User: The site on this bacterial HYD1 signature containing ADP-ribosyltransferase family protein mixes nonpolar side chains and exposed strand backbone with charged groups. How does a nanobody cover the nonpolar parts without stranding the charges away from water?

Target sequence: MAEDTDKNENPETLYHYTNAEGQKAILESQKLKPSLKEQNPQDARYGDGQYLTDIKPNTKSKPQISRALVGLPYHGARFSHYIEIDVKDLDVQEGRKHVYVVKNDEDLDLSERIVSSGENTK

Starting nanobody: QVQLVESGGGLVQAGGSLRLSCVVSGSIFDRYTVGWYRQAPGKQRELVAAIIAGDIPIYVDSVKGRFTISKDNAKKTVYLQMNSLKPEDTADYFCNLKLYGDRRRDVWGQGTQVTVSS

Folding the sequences together gives this model.
């Protein structure tokens, strides 16, 4: 008998944090590029895919998000804007606290998945 | 409970225009997206345009510059203005509401047919 007990544990939406230029580009293209281990293993520590977080906008400051996601508070400029993504039916795996990976080696089509977008002002 | 009723479809010559309306009844308390999808015979239903939370419109490439999505919150109505219509725009057009509360939900209207003759 297959074990299916924790299927509903993952969030139904997750966030991608980026700067203003990155947010604009993603909204225009409606695609999110994967982080690929071959290209930059530090950006793909849990495998190839789109890296997302459950950190809701306006609940942590940019340095706090930077520390949570990259381990250092100094990269806050990379976490000023967000896109909320509907991850229904995607292969989502938690890598570590706050870090989720949509397992994928191709661009993720966001055309039916963008829920909200804005600036993190905390 | 939330319901969606589309109207405004019909038969139009290529190059013409139509405006679709989607009236939303019921109360919405959650974050949501609202949009238009279409389905041509023998094809999968596809997004045409949406308004995400924060009132940002999104369009698929095939309709950019020709179609405009808008909403009137006071009338609880979502519009799709379709200009420069082409025969390949022929499809059933469906209003869709995605609700992001405790659990994600989709609400669909029954659709309105758009037929573009050459």
């Amino acid at each position: 008998m297959a074990e299916d007990t924790d299927k509903n544990e993952n969030p139904e939406t997750l966030y991608h944090y980026t700067n203003a230029e990155g947010q604009k580009a993603i909204l225009e293209s409606q695609k999110l590029k994967p982080s690929l281990k071959e290209q930059n293993p530090q950006d793909a520590r849990y495998g190839d895919g789109q890296y997302l977080t459950d950190i809701k906008p306006n609940t942590k400051s940019k340095p706090q998000i930077s520390r949570a996601l990259v381990g250092l508070p100094y990269h806050g400029a990379r976490f000023s804007h967000y896109i909320e993504i509907d991850v229904k039916d995607l292969d989502v795996q938690e890598g570590r606290k706050h870090v989720y990976v949509v397992k994928n080696d191709e661009d993720l089509d966001l055309s039916e998945r963008i829920v909200s977008s804005g600036e993190n002002t905390k | 409970q939330v319901q969606l009723v589309e109207s405004g479809g019909g038969l139009v010559q290529a190059g013409g225009s139509l405006r679709l309306s989607c009236v939303v009844s019921g109360s919405i308390f959650d974050r949501y997206t609202v949009g238009w999808y279409r389905q041509a015979p023998g094809k999968q239903r596809e997004l045409v345009a949406a308004i995400i939370a924060g009132d940002i419109p999104i369009y698929v490439d095939s309709v950019k510059g020709r179609f405009t999505i808008s909403k009137d919150n006071a009338k609880k109505t979502v519009y799709l203005q379709m200009n420069s219509l082409k025969p390949e725009d022929t499809a059933d057009y469906f209003c869709n509401l995605k609700l992001y509360g405790d659990r994600r939900r989709d609400v669909w209207g029954q659709g309105t047919q758009v037929t573009v003759s050459s």

Expert: Initially, its CDR2 lies along target Ile114, Val115 and Ser116, its framework meets target Ser111 and Glu112, and arginines from CDR1 and CDR3 pair with target Glu84 and Asp86. Numbering is sequential along each chain, with no antibody scheme. All structures and outcomes here are model predictions, untested by experiment.

User: What does A53G+I58W do? In CDR2, Ala53 shares a backbone hydrogen bond with target Val115 and touches Ser116, while Ile58 rests against target Gln30 and Ile114.

Expert: Computed binding drops sharply, and the nanobody cannot be placed reliably. Glycine may loosen the loop, or tryptophan may crowd the surface. The starting nanobody remains the best design so far, and the base for replacements until one improves on it.

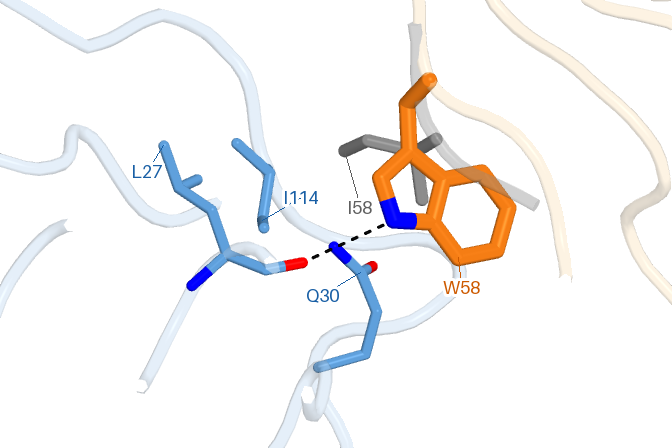
I58W near target Leu27, Gln30 and Ile114, with the old side chain gray, the new one orange and target residues blue. Here and below, any dashes link polar atoms that lie close in one sampled model; the description keeps to bonds found in a majority of the models.

User: And R104W? Arg104 in CDR3 forms a salt bridge with target Asp86, hydrogen-bonds through backbone to Glu12, and sits near the like charge of Lys88.

Expert: The calculation strongly disfavors it. Tryptophan lies against target Glu12, Thr13 and Lys88 without either polar bond, and binder Thr33 loses target Val115. That distant loss suggests the bulky ring disturbs how the nanobody sits.

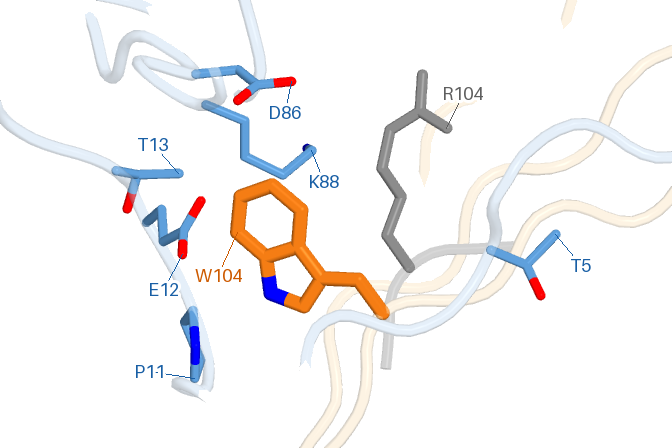
R104W with target Glu12, Thr13, Asp86 and Lys88.

User: Arg31 in CDR1 makes a salt bridge to target Glu84. What about R31N?

Expert: Predicted binding is much weaker, with no dependable binding geometry. Asparagine is short and neutral, so it probably cannot replace that ion pair.

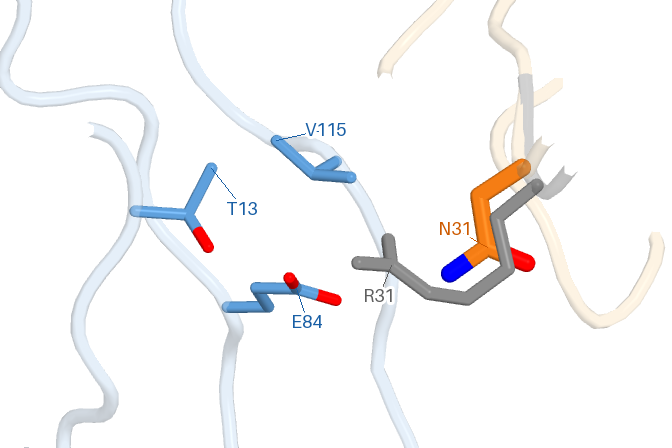
R31N beside target Thr13, Glu84 and Val115.

User: How does R31K fare at the same salt bridge?

Expert: Computed binding goes down. Lysine still pairs with target Glu84, though binder Arg104 stops touching target Lys88. Charge alone seems insufficient; arginine's broad guanidinium group may meet the carboxylate better.

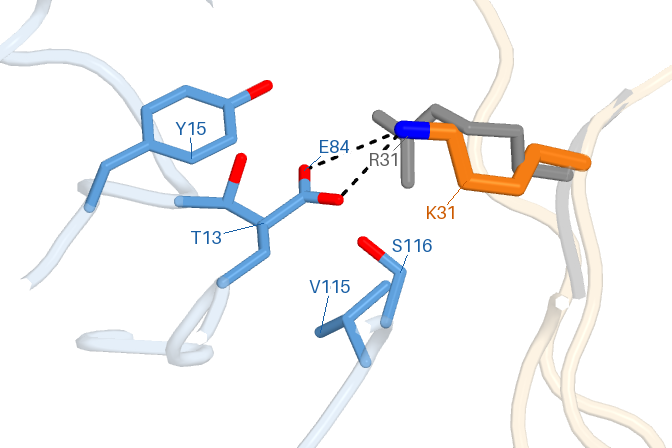
R31K among target Thr13, Tyr15 and Glu84.

User: What happens with I58T, where isoleucine contacts target Gln30 and Ile114?

Expert: It is computed to be unfavorable. Threonine only grazes Gln30 and leaves Ile114. Binder Tyr37 gains a hydrogen bond to target Glu112, but binder Tyr59 loses its backbone bond to Gln30. A smaller, polar side chain probably covers Ile114 poorly.

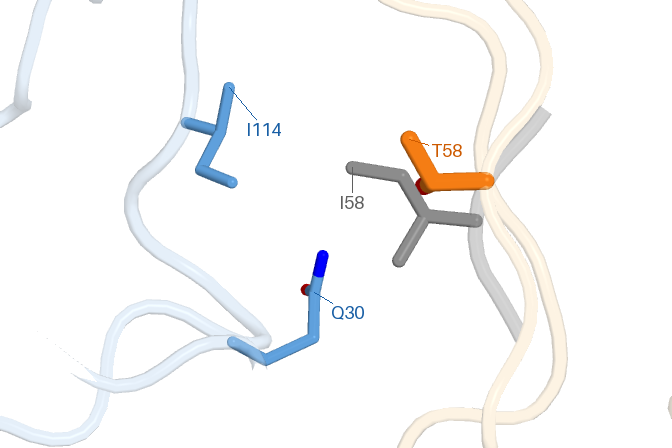
I58T with target Gln30 and Ile114.

User: And R31K+D102E? Arg31 pairs with target Glu84, and Asp102 in CDR3 just brushes target Glu12.

Expert: Predicted binding is weaker. Lys31 keeps the salt bridge, Glu102 finds no lasting partner, and binder Arg104 again leaves target Lys88. This resembles R31K alone, so lysine may account for the decline.

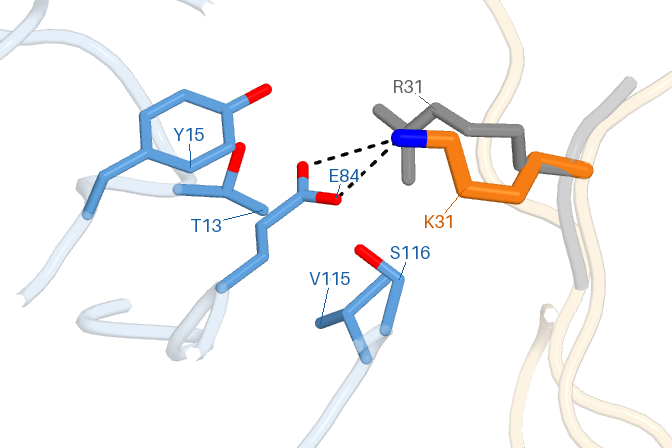
R31K near target Glu84, Val115 and Ser116.

User: What about A53D+D106Q? Ala53 lies against target Val115 and Ser116, while Asp106 in CDR3 has no regular target contact.

Expert: Computed binding falls steeply. Asp53 retains alanine's contacts and Gln106 stays clear of the target, but binder Thr33 loses target Val115. A carboxylate this close to the strand may be costly to desolvate, although either replacement could be responsible.

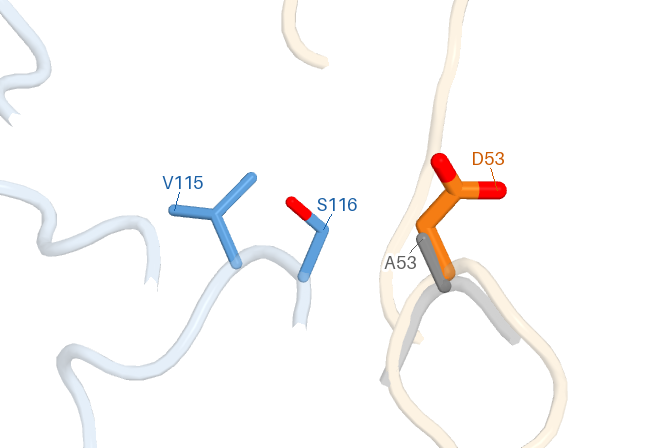
A53D against target Val115 and Ser116.

User: Consider I52M+Y100F. Ile52 in CDR2 touches target Ile114 and Ser116. Tyr100 in CDR3 covers target Thr13, Asp86 and Val115, and hydrogen-bonds to Asp86.

Expert: This design is heavily disfavored by the calculation and yields no trustworthy complex. Phenylalanine lacks the hydrogen-bonding hydroxyl, and methionine trades a branched shape for a flexible one. Their effects cannot be separated.

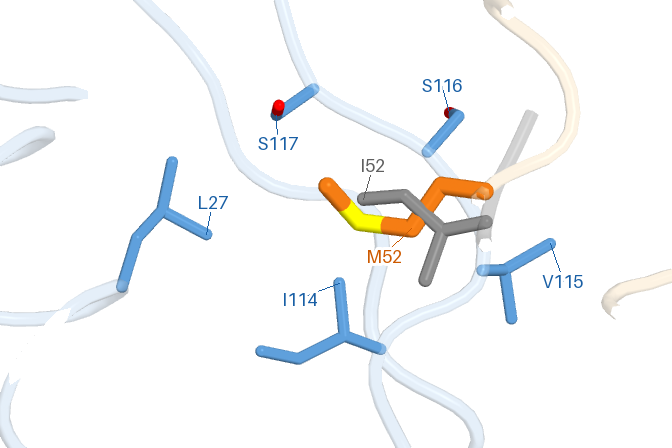
I52M with target Leu27, Ile114 and Ser116.

User: How about K98H+D102Y in CDR3? Lys98 and Asp102 only skim target Glu112 and Glu12, respectively.

Expert: Predicted binding weakens greatly. Neither new residue holds a target contact. Binder Arg104 gains packing and a hydrogen bond at target Glu12 while losing its packing on Asp86. The loop may be rearranging, but the contacts explain little of so large a drop.

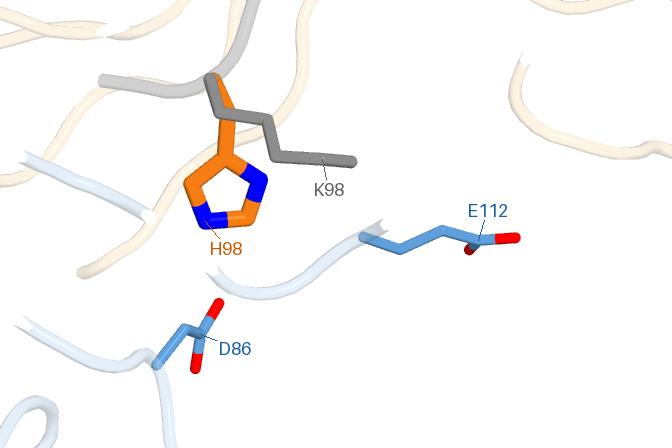
K98H with target Asp86 and Glu112.

User: And I58N+R103N? Ile58 meets target Gln30 and Ile114, and Arg103 in CDR3 lightly touches target Glu12.

Expert: The calculation disfavors the pair. Asn58 hydrogen-bonds to Gln30, Asn103 still brushes Glu12, and binder Tyr37 gains a bond to target Glu112. As with threonine, uncovering Ile114 may outweigh new polar bonds, though the lost arginine could also matter.

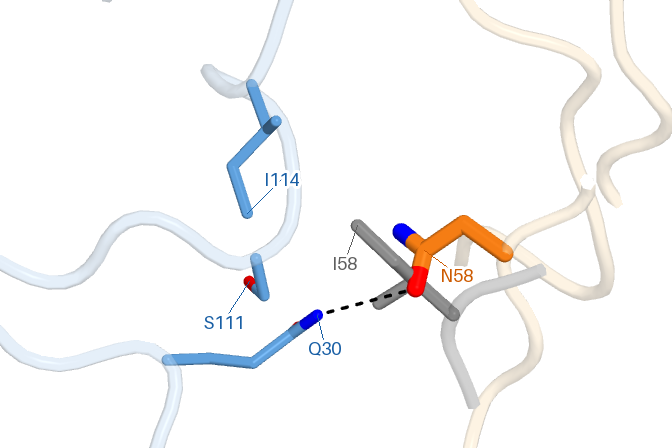
I58N near target Gln30, Ser111 and Ile114.

User: Thr33 in CDR1 sits against target Val115. What does T33V do?

Expert: Computed binding goes up. Valine keeps that contact and nearly the same shape, with a methyl replacing the hydroxyl, which probably suits its nonpolar neighbor. This becomes the best design so far, and T33V carries forward.

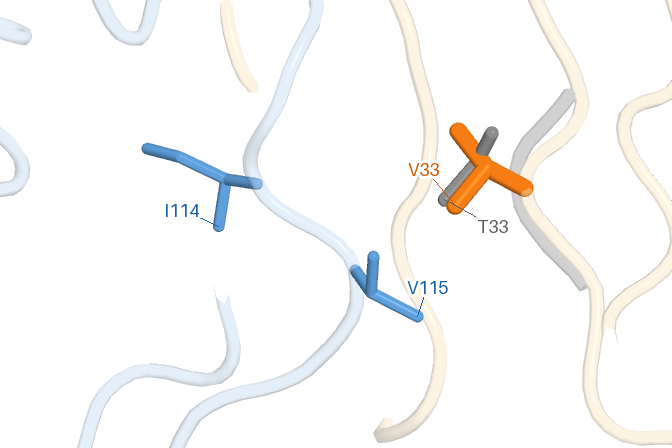
T33V beside target Ile114 and Val115.

User: In that design Ile52 touches target Ile114, Val115 and Ser116. What about I52T?

Expert: Predicted binding is far weaker. Threonine makes no steady contact and the nanobody shifts: binder Val33 and Ala53 lose their packing and backbone bond, respectively, with target Val115, and binder Tyr37 leaves target Glu112. Isoleucine's nonpolar bulk appears to hold the surrounding interface in place.

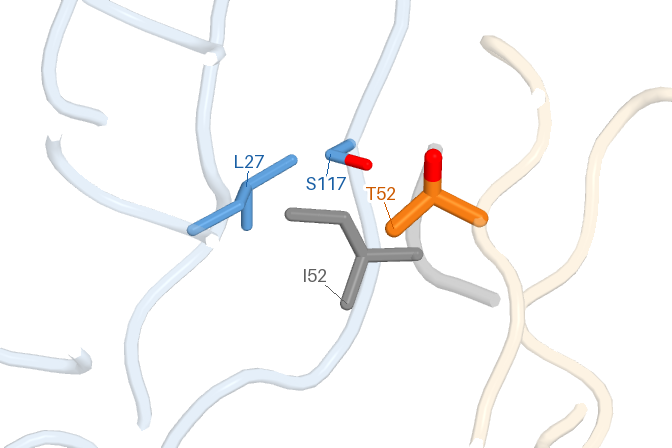
I52T near target Leu27 and Ser117, with the old binder overlaid on the new pose.

User: And I52T+R105E? Ile52 has those same contacts, while Arg105 in CDR3 has no persistent ones.

Expert: It is computed to be very unfavorable, and the nanobody's placement is uncertain. I52T already causes a large predicted loss, so the charge reversal's contribution is unclear.

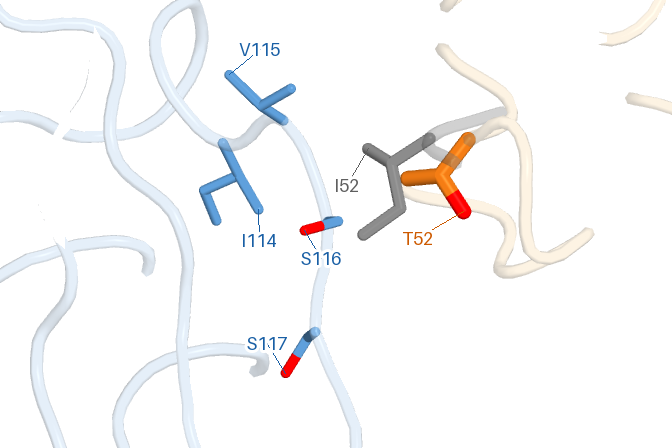
I52T with target Ile114 through Ser117, the variant overlaid on the earlier design's pose.

User: What about I58L+L99I? Ile58 touches target Gln30 and Ile114, and Leu99 in CDR3 makes no consistent target contact.

Expert: Predicted binding is stronger. Leu58 keeps Ile114 but leaves Gln30, and Ile99 stays off the target. Leucine may fit Ile114 better, or Ile99 may help shape CDR3; neither is isolated. Both join T33V in the best design so far.

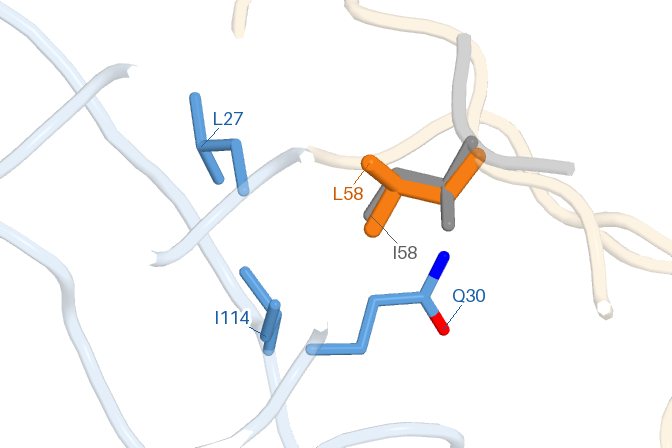
I58L among target Leu27, Gln30 and Ile114.

User: How does Y59F+R104Y do? Tyr59 in CDR2 bonds through its backbone to target Gln30. Arg104 bonds to target Glu12 and Asp86, close to Lys88.

Expert: Computed binding is about the same, so neither is kept. Phe59 preserves the backbone bond. Tyr104 gives up arginine's bonds and rests on Lys88, while binder Ala53 gains a backbone bond to target Ser117. That gain and relief from charge repulsion may offset the lost salt bridge, and tyrosine may fit more easily than tryptophan.

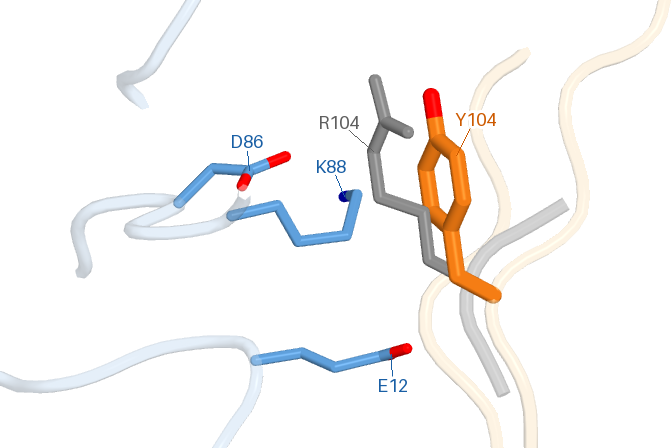
R104Y with target Glu12, Asp86 and Lys88.

User: And Y59T, at that backbone bond to target Gln30?

Expert: Predicted binding is essentially unchanged, and Tyr59 stays. Threonine makes the same bond, as expected when the main chain supplies it.

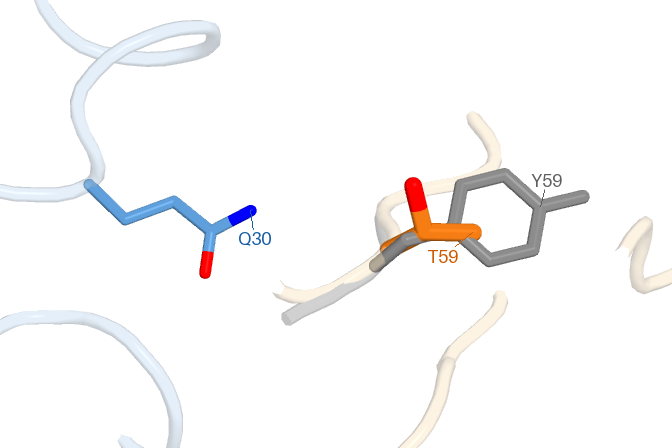
Y59T beside target Gln30.

User: What does Y100S do? Tyrosine spans target Thr13, Asp86 and Val115, with a hydrogen bond to Asp86.

Expert: Computed binding goes down sharply, leaving no credible docked structure. Serine has a hydroxyl but probably lacks both the reach to Asp86 and the surface to cover its neighbors.

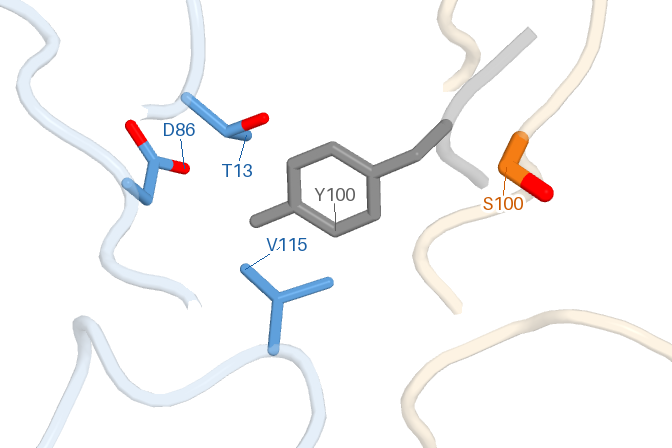
Y100S with target Thr13, Asp86 and Val115, the variant overlaid on the earlier design's pose.

User: And I52W+D102A? Ile52 rests on target Ile114 and Ser116, and Asp102 grazes target Glu12.

Expert: The calculation finds this much less favorable. Trp52 touches target Leu27 and Ile114, and Ala102 still skims Glu12. Binder Leu58 moves from Ile114 to target Gln30 and Ser111, and binder Tyr59 loses its bond to Gln30. Tryptophan may be crowding its neighbors, though D102A could contribute.

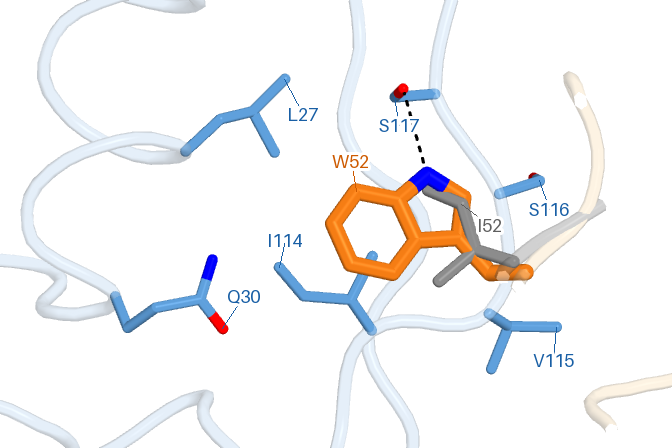
I52W among target Leu27, Gln30 and Ile114.

User: What about I52P, at the same contacts with target Ile114 and Ser116?

Expert: Predicted binding is weaker. Proline keeps Ile114 but loses Ser116. Its nonpolar ring may do part of isoleucine's job, which would explain a milder loss than with threonine.

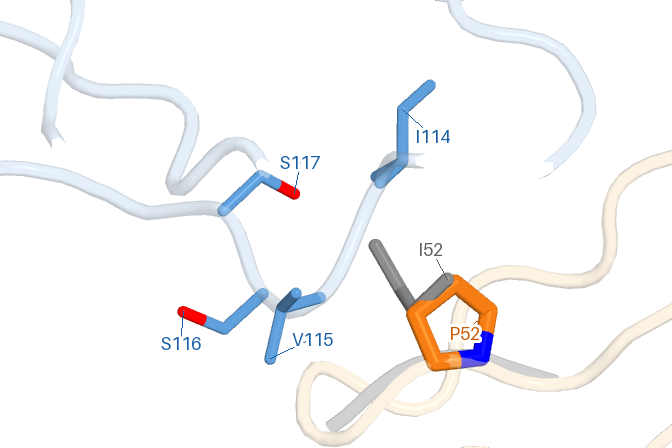
I52P along target Ile114 through Ser117.

User: Which design comes out best overall?

Expert: T33V+I58L+L99I, with much stronger predicted binding than the start and a confidently modelled interface.

Final nanobody: QVQLVESGGGLVQAGGSLRLSCVVSGSIFDRYVVGWYRQAPGKQRELVAAIIAGDIPLYVDSVKGRFTISKDNAKKTVYLQMNSLKPEDTADYFCNLKIYGDRRRDVWGQGTQVTVSS

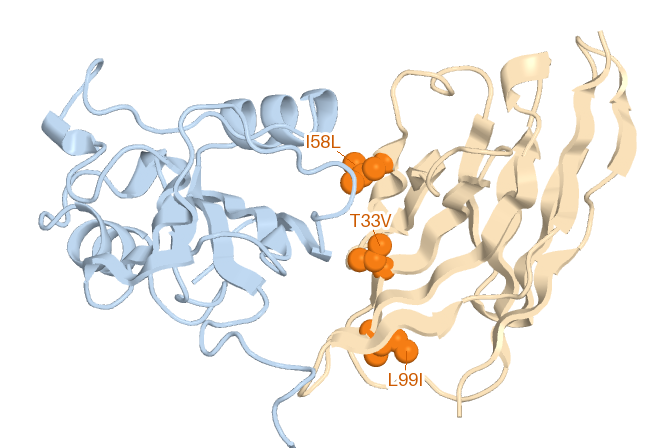
The whole final complex, with the target pale blue, the binder pale orange and side chains that differ from the start as orange spheres.

User: So what does this target want from a binder?

Expert: The predictions favor close nonpolar cover over target Ile114 and Val115, supplied by binder Val33, Ile52 and Leu58, with Ala53 bonded to the strand's backbone. Around this, they favor Arg31 opposite target Glu84, and Tyr100 covering target Val115 while hydrogen-bonding to Asp86. Framework Tyr37 and Leu47 add contacts at target Glu112.

Binder position 59 works through its backbone and tolerates different side chains. Arg104 pairs with target Asp86, but tyrosine there is computed to do about as well alongside Y59F.

The predictions argue against shortening Arg31 or Tyr100, putting small polar residues at 52 or 58, and placing tryptophan at 104. Tryptophan at 52 or 58 and glycine or aspartate at 53 also look risky, though each appears only with a second replacement.